Side-chain changes in a minibinder against a Bacillota amidase

Our target is a nicotinamidase-related amidase from Bacillota.

Target sequence: MNYDALIVIDMQTALIEEHPYNEAAVIENIKNLLGACRAKKIPVIHVQHDGGAGDALEHGGKGWEIWSALAPMPGEKIFEKQYNSAFRNTGLHDYLKTLPAKNIILCGMQTEYCIDASCKVAFEYGYNVTVPRAAATTFDSAFASGKALSEYYEDRIWNNRYARVIPMEQTISEIND

Starting binder: VKSTPEGRRKEVARLITMLMESRDPEKADRLMRQLRRYAAADASLRGVVEEAIEAGLEKMRRQ

The predicted pose of the binder on its target:
């Protein structure tokens, strides 16, 4: 598989400090995706959510900043969003067309919110989406644990319907091919 | 979490206001998580936080 872009969604300080499900492994997995993509000169794109004034994710606040271990490098595009989908009013689709991109990797948070919305919108635009297993995460909620949500979306919602959900080792192998 | 009891009370009041005004489930979930952290750090806030979270969850069910 030849990948055309890696898109890292909402890996922001305020969210990481709330300790999402499996955070250490997810952060390590995304670091490995970044490293592999950068070594192969595959475009890396970052997305930050602007939660609005007063919110933990307000633009320019400490919590809004991308987690330092996953920081953008010079030349990597950063888009800011105000809706669940990374495509809604952001210019992401236009940018991907200039690459051009067809095969994209999505990772980040939250599984059932921004990742799900972005995955499905990318599918409708005709992108081939890969979501590496354990490269997206979320929190426990009143309705389900973060573990249950992560596995449900990976296994039942995304895989073979909207995206390829494959092991991290296979994803890294494919990036390096 | 704010370091003084008055700072914690003020911040909790602000967060509750934002929670009751929010129409976005993801933002509401984030606000409820922040409120739970305050209740864990300051037992005097448990009652008001628990009431607010219950009200927030009920509001989400009705929207």
């Amino acid at each position: 598989m030849n990948y055309d872009a890696l898109i890292v969604i909402d890996m922001q300080t305020a969210l990481i400090e709330e300790h999402p499900y499996n955070e250490a492994a997810v952060i390590e997995n995304i670091k490995n995706l970044l490293g592999a993509c950068r070594a192969k000169k595959i475009p890396v794109i970052h997305v930050q959510h602007d939660g609005g004034a007063g919110d933990a994710l307000e633009h320019g606040g400490k919590g809004w900043e991308i987690w330092s271990a996953l920081a953008p490098m010079p030349g990597e595009k950063i888009f800011e969003k105000q809706y669940n989908s990374a495509f809604r009013n952001t210019g992401l689709h236009d940018y991907l067309k200039t690459l051009p991109a067809k095969n994209i990797i999505l990772c980040g948070m939250q599984t059932e919110y921004c990742i799900d919305a972005s995955c499905k919108v990318a599918f409708e635009y005709g992108y081939n989406v890969t979501v590496p297993r354990a490269a997206a995460t979320t929190f426990d909620s009143a309705f389900a644990s973060g573990k249950a949500l992560s596995e449900y979306y990976e296994d039942r919602i995304w895989n073979n319907r909207y995206a390829r959900v494959i092991p991290m080792e296979q994803t890294i192998s494919e990036i390096n091919d | 979490v704010k370091s003084t009891p008055e700072g914690r009370r003020k911040e909790v009041a602000r967060l509750i206001t934002m929670l009751m005004e929010s129409r976005d489930p993801e933002k509401a979930d984030r606000l409820m998580r922040q409120l739970r952290r305050y209740a864990a750090a300051d037992a005097s806030l448990r009652g008001v936080v628990e009431e607010a979270i219950e009200a927030g969850l009920e509001k989400m069910r009705r929207q």

Every structure and every shift in binding here is a computed prediction, not a measurement.

1. We begin with R14→E/P25→L/E26→V. In the binder's first helix, R14 hydrogen-bonds to the backbone of target G54. In its second, P25 and E26 lie against target Y113, with E26 near the like-charged target D10. Our computational screen predicts much weaker binding. No reliable pose emerges, and we cannot single out one change.

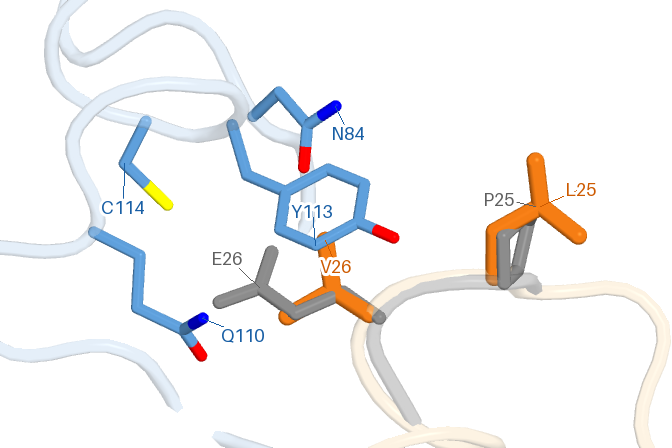
E26→V and P25→L on the parent's pose near target N84, Q110, Y113 and C114, with old side chains gray, new ones orange and target residues blue. Throughout, dashed lines are the polar contacts of just the one model drawn; the text follows the consensus of the predictions, so the two can differ.

2. R14→K/E26→L/R30→K revisits two of those positions and adds R30, a second-helix residue that forms a salt bridge with target D55 and rests on target L57. The model expects binding to fall sharply. It cannot place the binder with confidence, so preserving both positive charges is not enough in this combination.

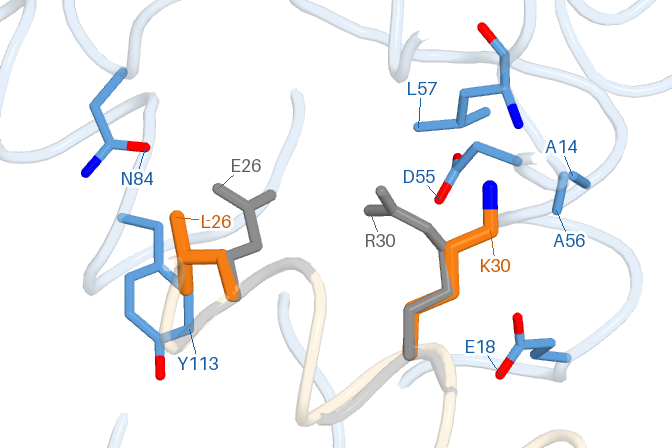
R30→K and E26→L on the parent's pose, near target D55, L57 and Y113.

3. R33→K changes a second-helix arginine that touches target E18 and F139 and pairs with E18's charge. The binder may well bind far less avidly, the model suggests. No dependable pose remains. Since lysine is also positive, arginine's reach and flat guanidinium group probably matter.

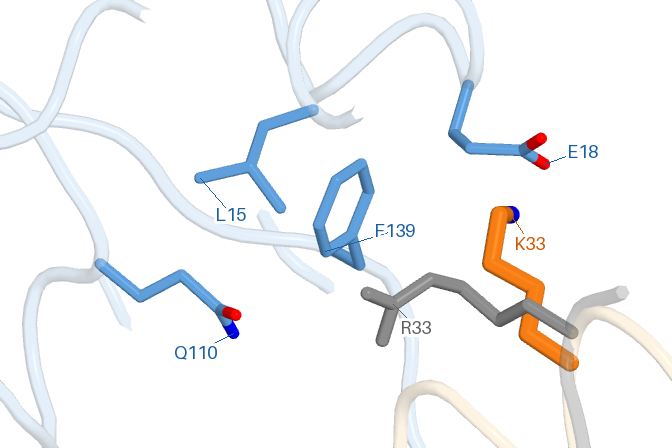
R33→K beside target L15, E18 and F139.

4. D29→W replaces a second-helix aspartate that hydrogen-bonds to target Y113. The predicted grip loosens greatly. The binder's placement becomes uncertain; plausibly a bulky indole cannot stand in for a small hydrogen-bond acceptor here.

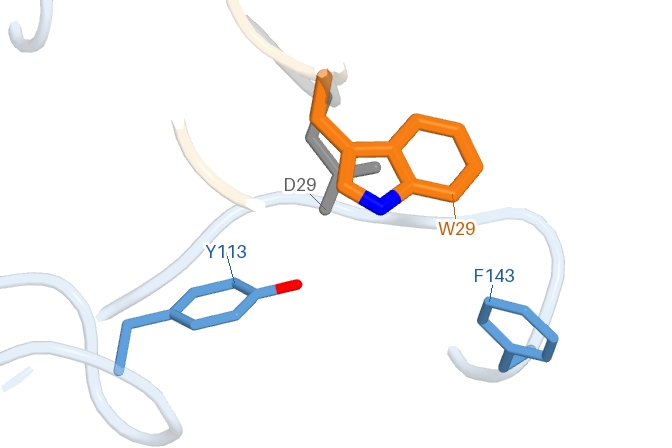
D29→W beside target Y113 and F143.

5. P25→W/E26→P/S44→A changes the two residues lying against target Y113, plus a third-helix serine with no lasting target contact. The predicted binding outlook is positive, and this variant becomes the parent. W25 and P26 both rest on Y113. A larger aromatic surface may help, as may removing the acid near target D10, but neither is tested alone.

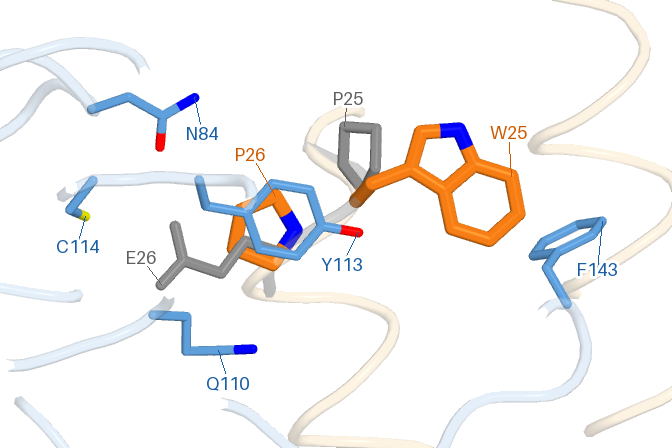
E26→P and P25→W near target Q110, Y113 and F143.

6. R33→Y again replaces the binder's partner for target E18 and F139. The computed verdict is a badly impaired binder, so we keep the parent. There is no trustworthy pose. A ring might suit F139, but tyrosine lacks the charge and flexibility that probably let arginine serve both neighbours.

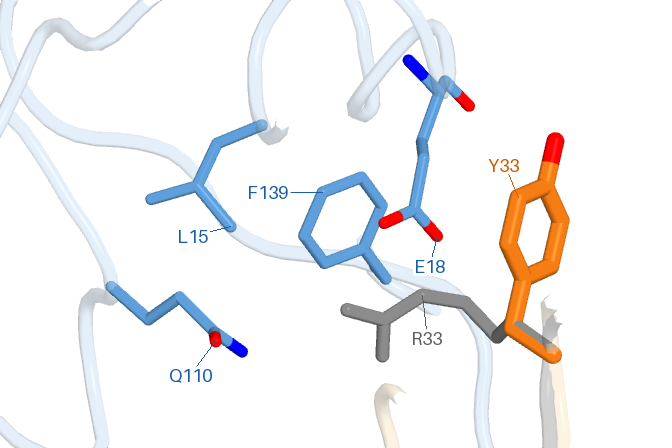
R33→Y on the parent's pose, beside target E18 and F139.

7. R30→N shortens the arginine that, in this parent, pairs with target D55 and lies on target L15 and L57. Our screen predicts weaker binding. N30 hydrogen-bonds to target E18 instead, and the pose shifts. Binder K27 and D29 gain contacts, but R14 and M18 lose theirs with target G54 and D55. The long arginine seems to hold the binder in register.

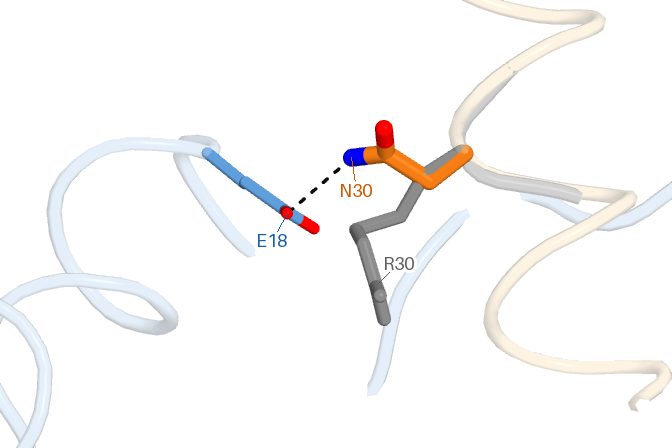
R30→N beside target E18, with the parent laid onto the new pose.

8. P26→Y replaces a proline whose only target contact is Y113. The model expects binding to rise, and this becomes the parent. Y26 reaches target H49, Q110 and C114 as well as Y113. The ring probably fills a recess that proline leaves open, outweighing the loss of binder K27's packing on target D55 and binder R37's salt bridge to target E18.

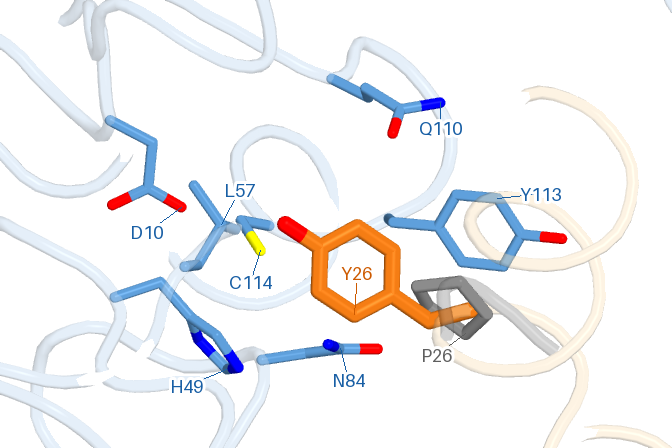
P26→Y among target H49, Q110, Y113 and C114.

9. K10→A trims a first-helix lysine with no persistent target contact. By prediction, the binder may well bind about as before, and the parent stays. Alanine makes no lasting contact either, which likely explains the indifference.

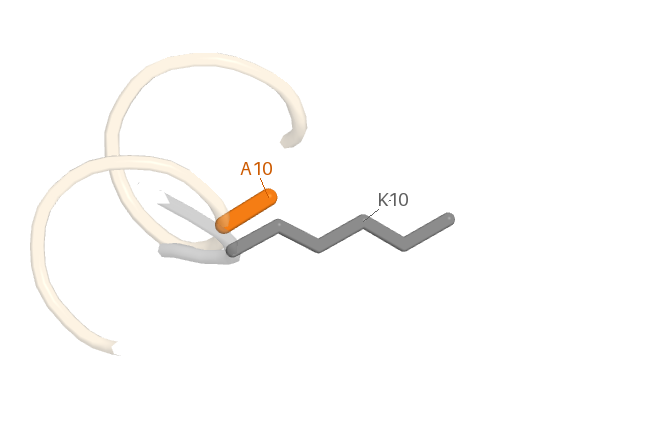
K10→A, with no target residue close enough to draw.

10. R14→P/M18→K/D29→E changes the first helix's two contacts with target G54 and D55, along with the hydrogen-bond partner of target Y113. The modelled grip loosens. P14 loses contact, and K18 only grazes target A53 and G54. E29 keeps the hydrogen bond but sits near the negative target E112. Binder R33 also loses its salt bridge to target E18, while R37 gains one. Lost packing, charge repulsion and proline's strain on a helix could all contribute.

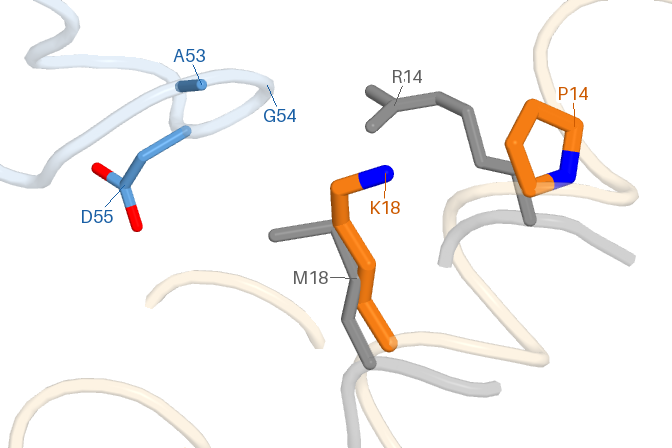
M18→K and R14→P beside target A53, G54 and D55.

11. I16→T/R36→K/E51→R changes one residue in each binder helix, none in steady contact with the target. The predicted outlook is neutral, and we retain the parent. The replacements also make no regular contact, so even the charge reversal seems to go unnoticed.

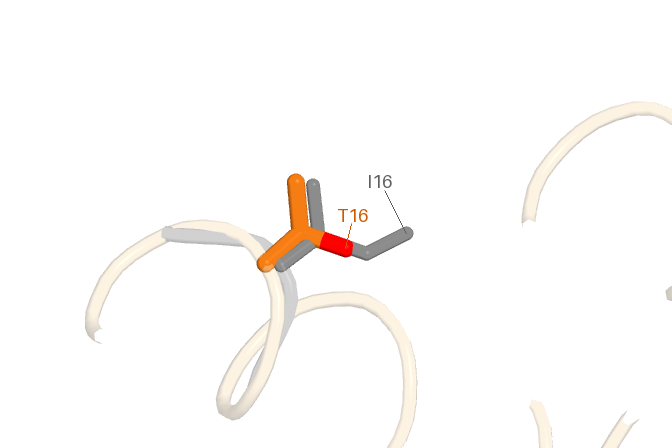
I16→T, with no target residue within drawing range.

12. M18→I changes only the methionine lying across target G54 and D55. The computed verdict is an impaired binder. I18 no longer holds contact, and gains elsewhere, binder R37 with target E18 and binder L57 with target A142, do not compensate. The shorter, branched side chain probably cannot lie along this loop as methionine does.

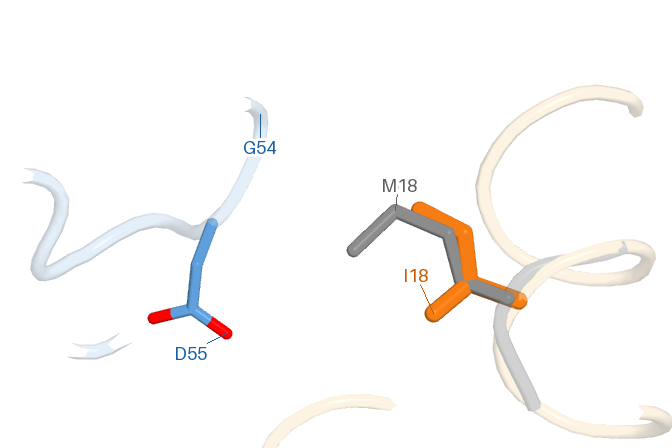
M18→I beside target G54 and D55.

13. R30→K, now on its own, replaces the arginine spanning target D55 and L57. Our screen predicts a large loss of binding. K30 keeps the salt bridge but leaves L57, and the pose shifts. Binder D29 picks up target S141 and A142, while R14 and M18 lose target G54 and Y26 loses target H49. As with asparagine, the register slips, suggesting that arginine's packing matters alongside its charge.

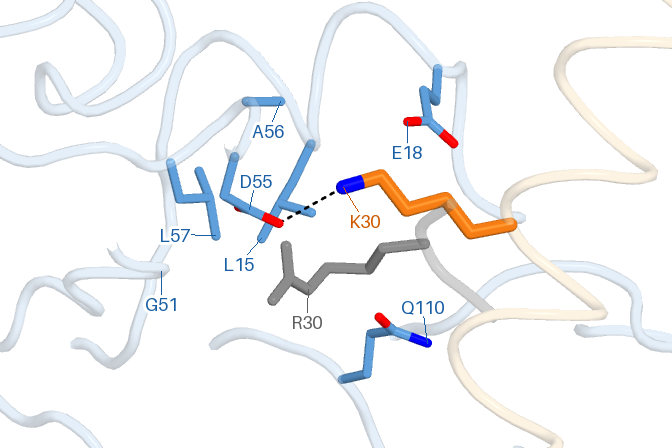
R30→K near target L15, D55 and L57.

14. K27→P/R33→K/Q34→I lies wholly in the second helix. K27 hydrogen-bonds to the backbone of target G51 and pairs with D55, R33 engages target E18 and F139, and Q34 brushes target A56. The model expects binding to drop steeply. It finds no convincing pose. R33→K had that effect alone in the starting binder, so we learn little about the other two changes.

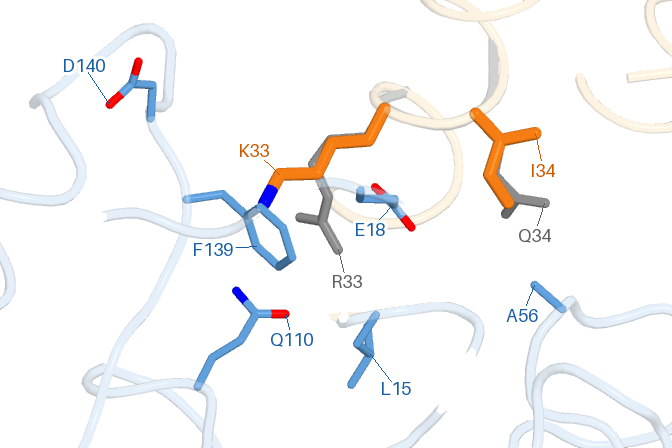
R33→K and Q34→I on the parent's pose, near target E18, A56 and F139.

15. R33→Q puts a neutral amide in place of the arginine on target E18 and F139. The binder may well bind less avidly, according to the model. Q33 still touches both and hydrogen-bonds to E18's backbone, but the salt bridge is gone. Binder Y26 also loses target Q110, and D29 nears the like-charged target E112. Glutamine apparently does only part of arginine's job.

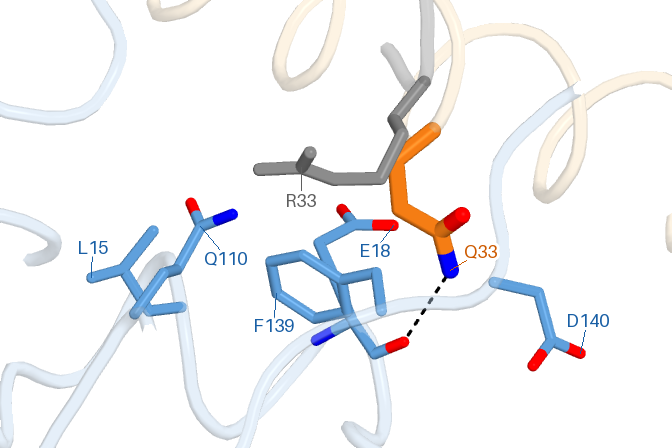
R33→Q beside target L15, E18 and F139.

16. R14→S/D29→T/R33→Q changes the binder's polar links to target G54, Y113 and E18. The predicted grip loosens drastically. No credible pose is found. The loss exceeds that from R33→Q alone, so one or both of the other changes probably add to it.

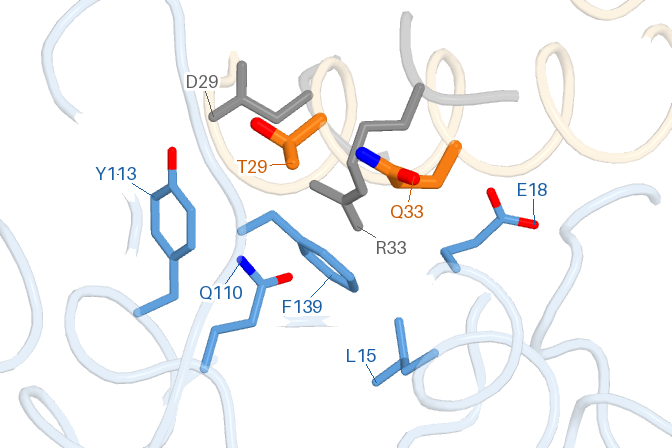
R33→Q and D29→T near target E18, Y113 and F139.

17. E21→R/Y26→Q/A43→P changes the tyrosine set among target H49, Q110, Y113 and C114, plus residues in the first and third helices with no stable target contact. The predicted outlook is strongly negative. Q26 hydrogen-bonds to Q110 and touches Y113, but gives up H49 and C114. Binder K27, D29 and R30 each lose a contact, though D29 gains target S141. Losing the ring is a likely cause, but P43 could also disturb its helix.

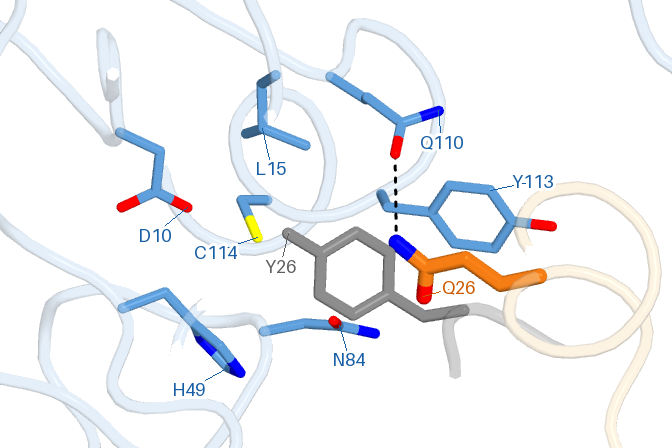
Y26→Q among target H49, Q110, Y113 and C114.

The best design is variant 8, which carries P25→W/E26→Y/S44→A relative to the start. It is predicted to bind far better than the starting binder, with a confidently modelled interface.

Final binder: VKSTPEGRRKEVARLITMLMESRDWYKADRLMRQLRRYAAADAALRGVVEEAIEAGLEKMRRQ

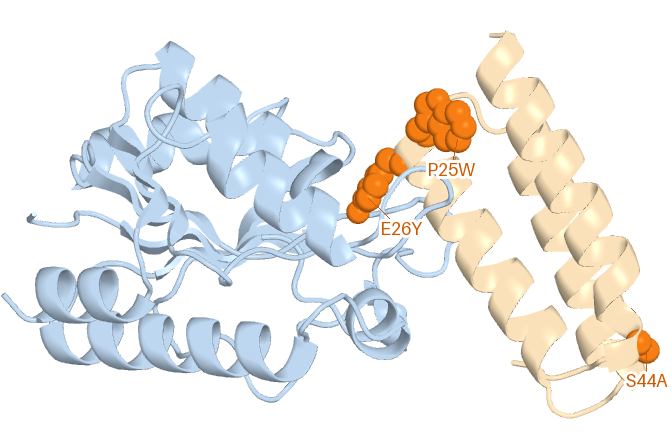
The whole final complex, with the target pale blue, the binder pale orange and side chains that differ from the start as orange spheres.

What does this target want? The predictions favor an interface carried mainly by the binder's second helix. Position 26 does best with tyrosine, reaching target H49, Q110, Y113 and C114. W25 beside it covers Y113, though its own contribution is never isolated. Position 29 suits a small acceptor, aspartate, for Y113's hydrogen bond. Positions 30 and 33 favor arginine, combining charge with packing: R30 on target D55 and L57, and R33 on target E18 and F139. The target's loop from G51 to D55 is held by long binder side chains, R14, M18 and K27, with the clearest evidence for methionine.

The predictions argue against treating lysine as a substitute for arginine at 30 or 33, and against short neutral residues there. They also disfavor tyrosine at 33, tryptophan at 29 and isoleucine at 18. Binder positions 10, 16, 36 and 51 tolerate the changes tried but offer no predicted gain.